User: A glutamate sits on a helix in the middle of this site, on an NrtR DNA-binding winged helix domain-containing protein from Pseudomonadota. The binder is a nanobody.

Target: MPVDELKNYSLAFDHEKIITAALHRLRQKTMYSLLPVYCLPETFTHGQLLEATEVILGQSIQRKSLIRRFEASGMFEDTGESVATGTRKARLWRRKPNVDFHFFSRNLLTD

Starting nanobody: QVQLQESGGGLVQPGGSLRLSCAASGTSVRINGIGWYRQAPGKERELVASIFSYGFAAYAESVEGRFTISRDNVKNTLYLQMNSLKPEDTAMYYCRDYDYDSWGQGTQVTVSS

The predicted pose of the binder on its target:
């Protein structure tokens, strides 16, 4: 086996390890904050936040726990508008201007 | 209300392919946030693939390159094309609607020789 092929395998392993560490840090921050909101458009629904949060965590979570955090953060305001989601409407929210980012003391997955 | 029905599961040999479908029904349905999850015994329901309303698709690392999520907004149907299946892919597969926070009943995928 050529030496250059062995080096290529080693480099691939190093990149995967770095990517895995970054994902772990992102998941940890998501457990203690509403960081996924920054993946959303200016206006968004609770469902979109839930989707982004579960995609980052790689697993389902309790919607009720996420909504409690959303309300407790003080970071968001009701736009007064809604969007159709099948047979019902979902309220549109946005971040308040000039409000600091909020961190929670408990892990989202244990609430 | 939205009703979700999965289909297309079954028994397949390693390396085989399956195509899962999730039909969403209800009046005035728009597929804004629906994704595929799976659950093996003793594990949490893990994300397999999700497709955002703006078209971006996200995949679990374990299935990337082998699975493809897609949707047909006319038929209100979500698909999961599953190629190069492995025994580790054995699980009950569910679709989920994030707006209604609802799940289908699931379709079993078993990869075994």
């Amino acid at each position: 086996m050529p030496v250059d092929e062995l080096k290529n395998y080693s480099l691939a392993f190093d990149h995967e390890k770095i990517i895995t560490a970054a994902l772990h840090r992102l998941r940890q921050k998501t457990m203690y904050s509403l960081l996924p909101v920054y993946c959303l458009p200016e206006t968004f629904t609770h469902g979109q936040l839930l989707e982004a949060t579960e995609v980052i965590l790689g697993q389902s979570i309790q919607r009720k726990s996420l909504i409690r955090r959303f309300e407790a953060s003080g970071m968001f305001e009701d736009t007064g508008e809604s969007v159709a989601t099948g047979t019902r409407k979902a309220r549109l929210w946005r971040r308040k201007p000039n409000v600091d980012f909020h961190f929670f003391s408990r892990n989202l997955l244990t609430d | 209300q939205v009703q979700l029905q999965e289909s297309g599961g079954g028994l397949v040999q390693p390396g085989g392919s399956l195509r899962l479908s999730c039909a969403a029904s209800g009046t005035s349905v728009r597929i804004n946030g629906i994704g595929w999850y799976r659950q093996a015994p003793g594990k949490e329901r893990e994300l397999v693939a999700s497709i955002f309303s703006y078209g971006f698709a996200a995949y679990a690392e374990s299935v990337e390159g082998r699975f493809t999520i897609s949707r047909d907004n006319v038929k209100n149907t979500l698909y999961l094309q599953m190629n190069s299946l492995k025994p580790e892919d054995t699980a009950m597969y569910y679709c989920r609607d994030y707006d209604y926070d609802s799940w289908g009943q699931g379709t079993q995928v078993t990869v075994s020789s």

How do they fit together?

Advisor: All structures and outcomes here are computed, so each verdict reflects a modelled interface and no measurement. Numbering is sequential along each chain, with no antibody scheme.

That glutamate is target E51, which hydrogen-bonds to binder S50 and lies against binder F52 and Y98. Nearby, target E54 pairs with binder Y37 and R96. The nanobody's framework meets target G58 and S60, while CDR3 reaches target R63 and the T85–R88 loop. This design is the first baseline.

User: What happens with G to S at position 26, S to K at 28 and Y to W at 98?

Advisor: The variant underperforms badly in silico, with no reliable pose. The two CDR1 positions only graze the target loop in the baseline, whereas Y98 in CDR3 rests on target G47, L50 and E51. Tryptophan may be too bulky there, but the three replacements cannot be separated.

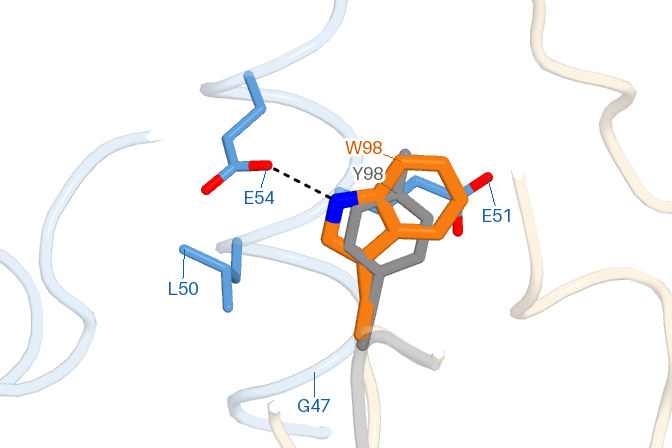
Y to W at position 98 near target G47, L50, E51 and E54, with the old side chain gray, the new one orange and target residues blue. Each close-up shows one of several predicted models, with close polar atoms joined by dashes; the text counts only contacts that most of the models share.

User: And R to K at position 30 with F to L at 56?

Advisor: Predicted binding is stronger, and this becomes the baseline. R30 in CDR1 only brushes target G86, and neither K30 nor either CDR2 residue at 56 holds a steady contact. Binder S53 gains a hydrogen bond to target Q48, and binder D99 a backbone one to R63, so the benefit may be indirect.

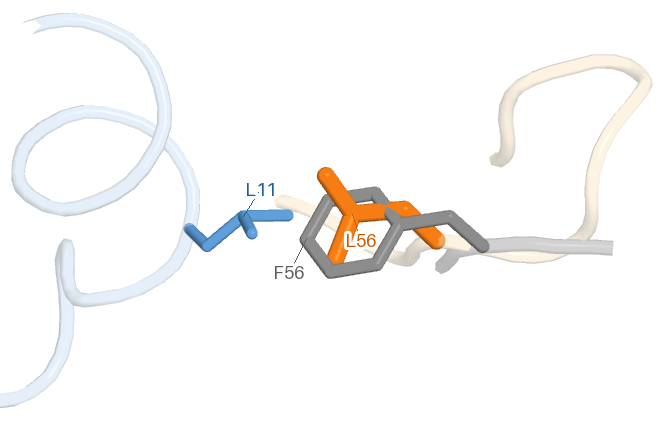
F to L at position 56, with target L11.

User: What about Y to N at position 98 alone?

Advisor: The calculation strongly disfavors it and finds no dependable pose. Asparagine is small and polar, so it probably cannot replace the ring's broad contact with target G47, L50 and E51.

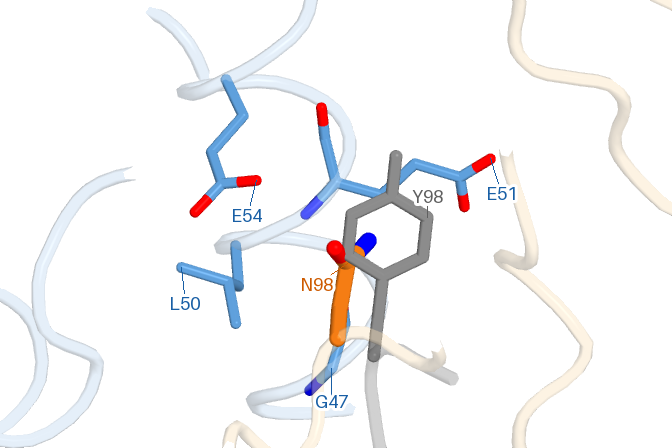
Y to N at position 98, overlaid on the earlier pose beside target G47, L50, E51 and E54.

User: D to E at position 99?

Advisor: It comes out ahead in the prediction and is carried forward. In CDR3, D99 forms a salt bridge with target R88 and hydrogen bonds to R63, T85 and R88. E99 gives these up, stays against T85, hydrogen-bonds to T45 and touches G47, plausibly thanks to its extra methylene. Binder Y100 gains bonds to target T85, though some CDR2 contacts, including the one to Q48, disappear.

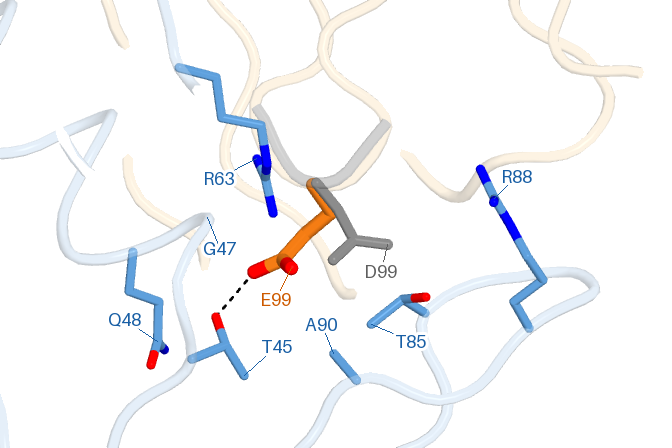
D to E at position 99 among target T45, G47, Q48, R63, T85, R88 and A90.

User: How about N to S at position 32 with E to L at 99?

Advisor: Predicted binding is far weaker, and the model cannot place the nanobody with confidence. N32 in CDR1 bonds to the backbone of target T85, which a shorter serine may not reach. Leucine cannot make E99's bond to target T45. Either loss could matter.

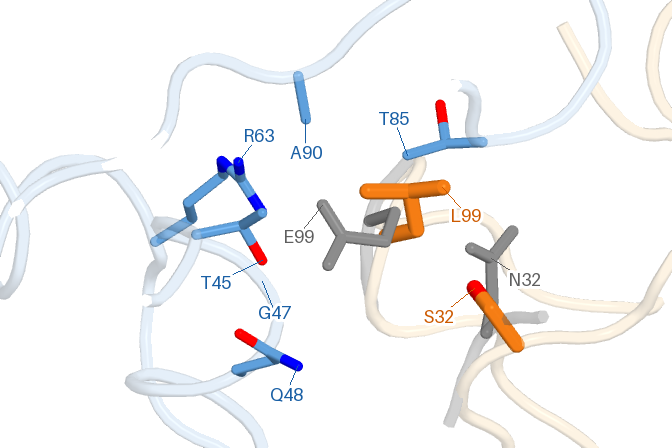
E to L at position 99 and N to S at 32, overlaid on the earlier pose near target T45, G47, R63 and T85.

User: D to I at position 101?

Advisor: This variant falls far behind in the prediction. Both side chains lie against target R63, and neighboring binder Y100 loses its bond to the T87 backbone. That hardly explains so large a drop. An acid may suit the arginine better, although no salt bridge is modelled.

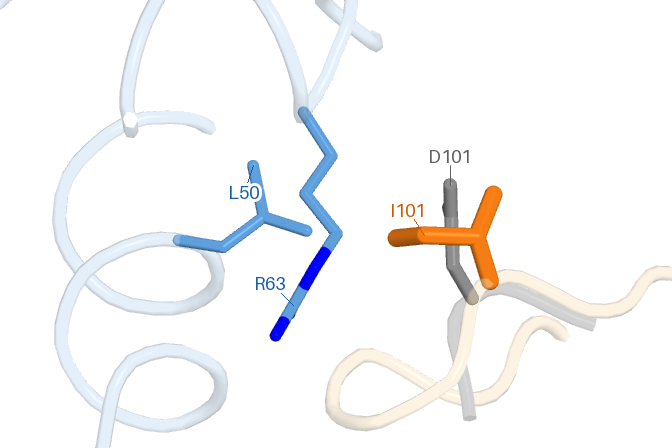
D to I at position 101 beside target L50 and R63.

User: G to K at position 26, T to L at 27 and G to D at 33?

Advisor: Together they are predicted to weaken binding sharply, leaving no trustworthy pose. All three original CDR1 residues only skim the target. Aspartate at 33 would put a negative charge near target E51, and losing glycines may strain the binder loop, but no cause is isolated.

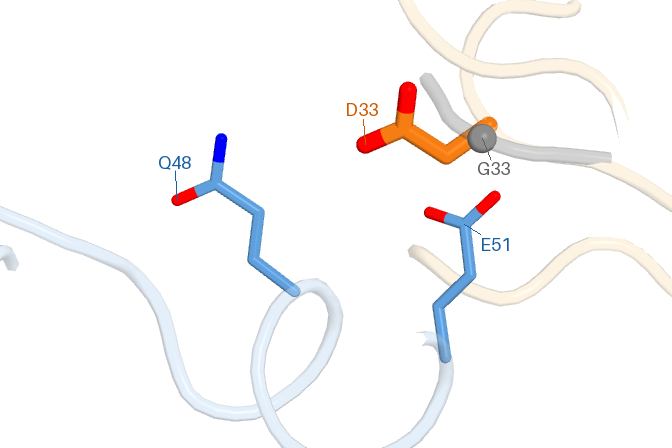
G to D at position 33, overlaid on the earlier pose near target Q48 and E51.

User: G to K at position 26 with Y to R at 98?

Advisor: The pair underperforms in silico. K26 reaches target T87, and R98 forms salt bridges with E51 and E54 while losing tyrosine's contact with G47. Meanwhile, framework R45 and L47 lose their backbone bonds to target S60 and G58. The new charge pairs may come at the cost of the framework's fit.

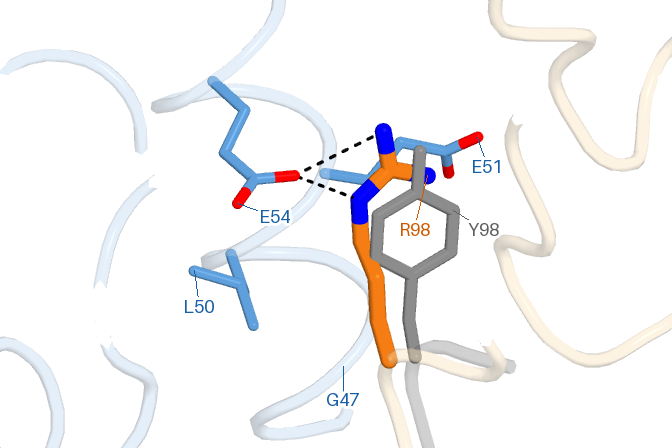
Y to R at position 98 with target G47, L50, E51 and E54.

User: G to N at position 26 with Y to S at 98?

Advisor: These are heavily disfavored by the calculation. N26 touches target T87, while S98 still meets L50 and E51 and bonds to the G47 backbone. Binder E99 also gains contacts, so the contacts alone do not explain the result. Serine may simply cover too little of the helix.

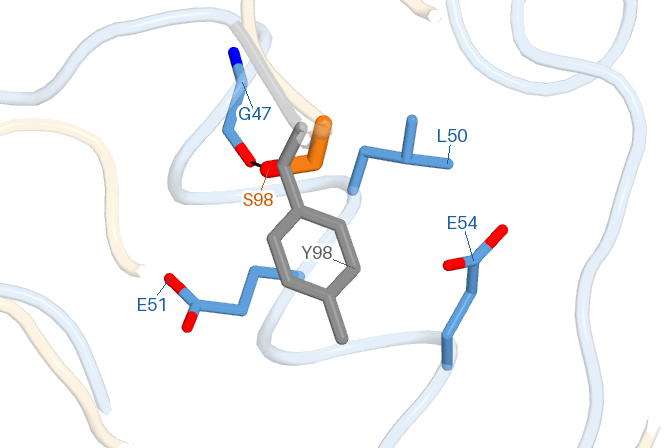
Y to S at position 98 with target G47, L50, E51 and E54.

User: T to N at position 27, G to N at 33 and I to D at 51?

Advisor: The variant comes out behind in the prediction. The new residues, like the old, make at most glancing contact. Binder Y54 gains contacts with target C39 and L40, but binder N32 and Y100 each lose a bond to T85. Aspartate at a normally inward-facing CDR2 position could also unsettle the fold.

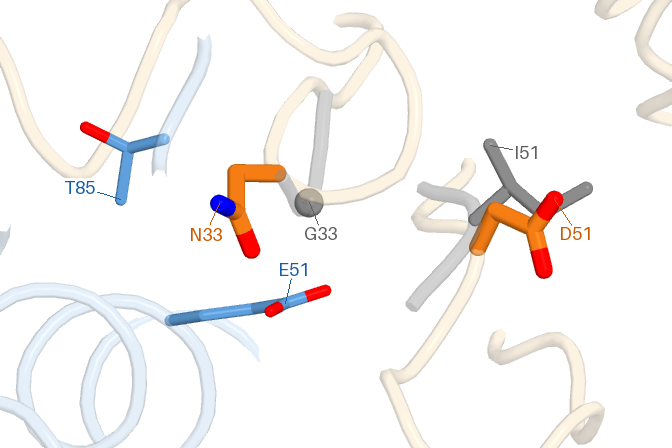
G to N at position 33 and I to D at 51, with target E51 and T85.

User: Y to R at position 100?

Advisor: Predicted binding is weaker. Y100 lies against target T85 and R88 and hydrogen-bonds along that loop's backbone. Arginine loses these contacts and brings its positive charge close to R88, which probably repels it.

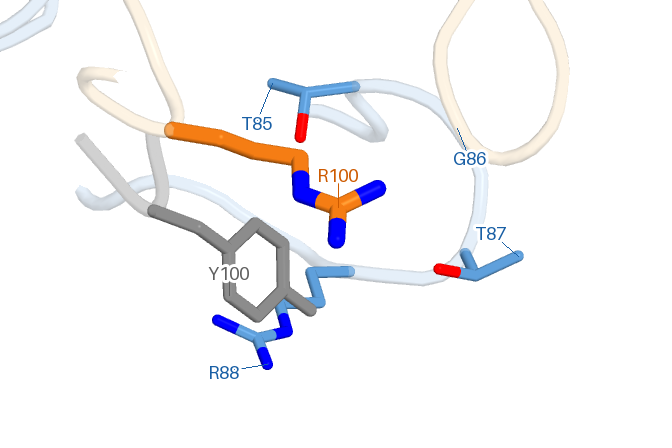
Y to R at position 100 beside target T85, G86, T87 and R88.

User: S to A at position 50 with Y to R at 98?

Advisor: It underperforms by a wide margin in silico, and no convincing pose emerges. Alanine lacks the hydroxyl with which S50 in CDR2 bonds to target E51. The earlier R98 variant keeps a pose, hinting that this bond matters, though that variant also differs at position 26.

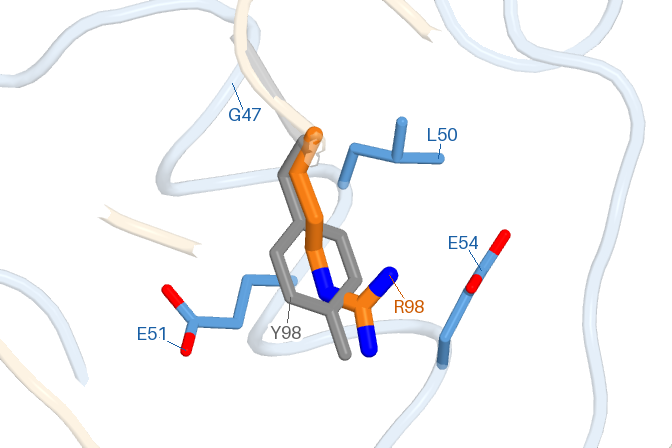
Y to R at position 98, overlaid on the earlier pose near target G47, L50, E51 and E54.

User: Y to W at position 54?

Advisor: Predicted binding is essentially unchanged, so the baseline stays. Y54 has no steady partner, while W54 touches target P41 and its CDR2 neighbors gain contacts with Q48, E51 and A52. This edge seems to accept a larger ring without rewarding it.

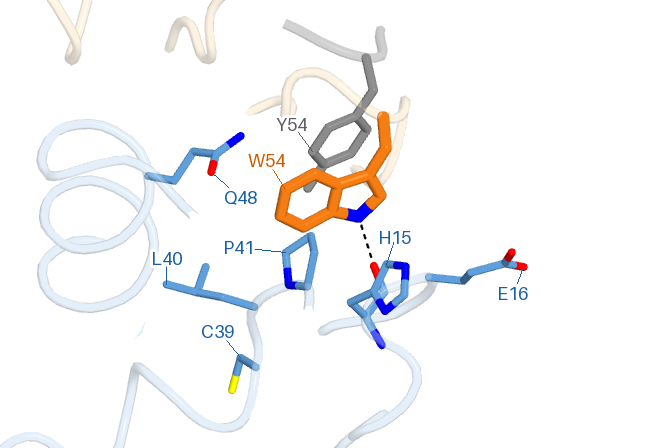
Y to W at position 54 among target H15, E16, C39, L40, P41 and Q48.

User: G to N at position 26 alone?

Advisor: The calculation disfavors it. Both residues only graze the target loop, but binder N32 loses hold of target T85, and Y100 trades a bond to T85 for one to T87. Glycine may permit a CDR1 shape that positions N32. The drop is smaller than with S98 added, suggesting that serine carries its own cost.

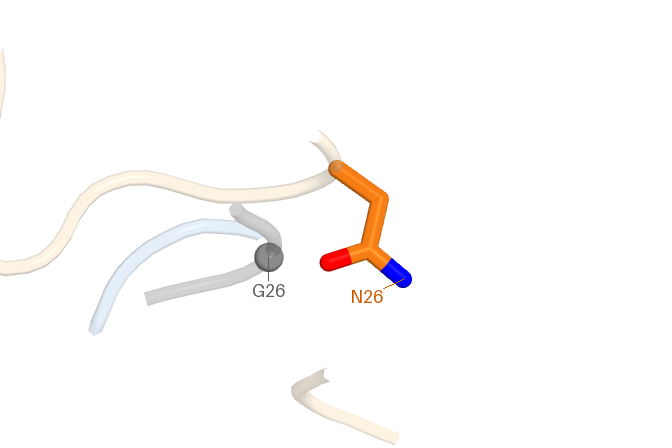
G to N at position 26, with the old binder overlaid on the new pose and no target residue close enough to draw.

User: Y to R at position 54, A to K at 58 and Y to F at 100?

Advisor: Predicted binding is much weaker, with no credible pose. Phenylalanine lacks the hydroxyl that Y100 can offer the target loop, and K58 puts a long, charged side chain by hydrophobic target V55. R54 replaces a residue with no steady contact. The blame cannot be apportioned.

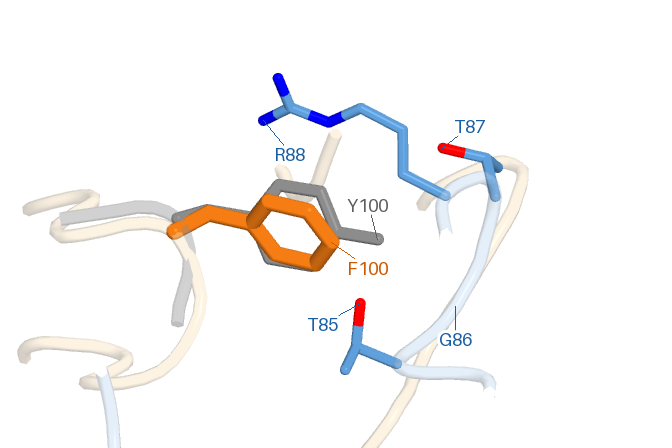
Y to F at position 100, overlaid on the earlier pose beside target T85, G86, T87 and R88.

User: I to L at position 31, I to M at 34 and A to V at 58?

Advisor: This variant outperforms the baseline in silico and replaces it. L31 in CDR1 settles against target A84 and T85, and V58 in CDR2 against V55, where the old residues only brush them. M34, like I34, skims target E51. Binder E99 fits closer to T45, while Y100 loses its bond to the T85 backbone. Snugger hydrophobic contact is a plausible explanation, though no replacement is isolated.

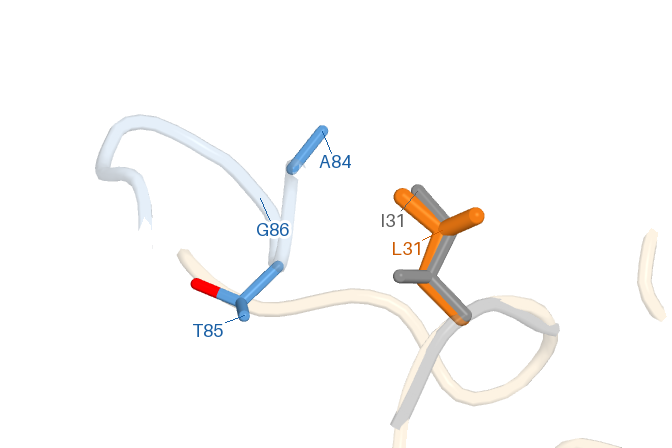
I to L at position 31 near target A84, T85 and G86, with the old binder overlaid on the new pose.

User: Which design is best overall?

Advisor: That last one, which carries K30, L31, M34, L56, V58 and E99. Its interface is modelled with confidence, and its predicted binding is far stronger than the starting design's.

Final nanobody: QVQLQESGGGLVQPGGSLRLSCAASGTSVKLNGMGWYRQAPGKERELVASIFSYGLAVYAESVEGRFTISRDNVKNTLYLQMNSLKPEDTAMYYCRDYEYDSWGQGTQVTVSS

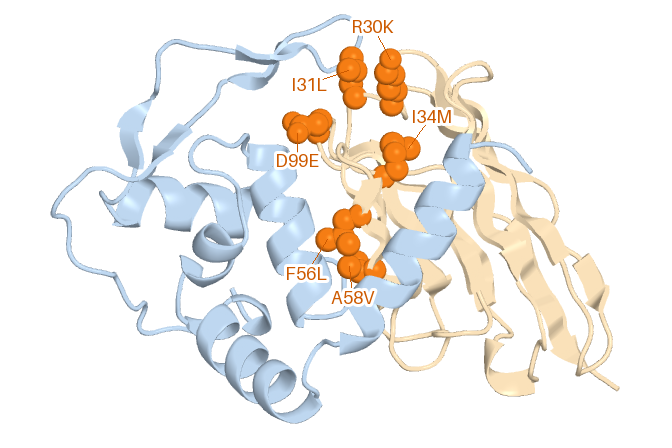
The final complex, with the target pale blue, the binder pale orange and side chains that differ from the start as orange spheres.

User: What does this target want from a binder?

Advisor: On the target's G47–V55 helix, the predictions favor tyrosine at binder position 98, alongside the retained F52 and polar partners for the glutamates: binder S50 for E51, and Y37 and R96 for E54. Framework R45 and L47 add backbone bonds to target S60 and G58.

Toward target T45 and the T85–R88 loop, they favor glutamate at binder position 99 and tyrosine at 100, supported by N32, with aspartate at 101 beside target R63. Modest hydrophobic side chains at binder positions 31 and 58 appear to help, though they are tested only together with M34.

The predictions argue against shrinking Y98, putting a positive charge at 100, swapping D101 for isoleucine or replacing G26. Extra salt bridges or hydrogen bonds do not ensure stronger predicted binding, especially when existing contacts slip.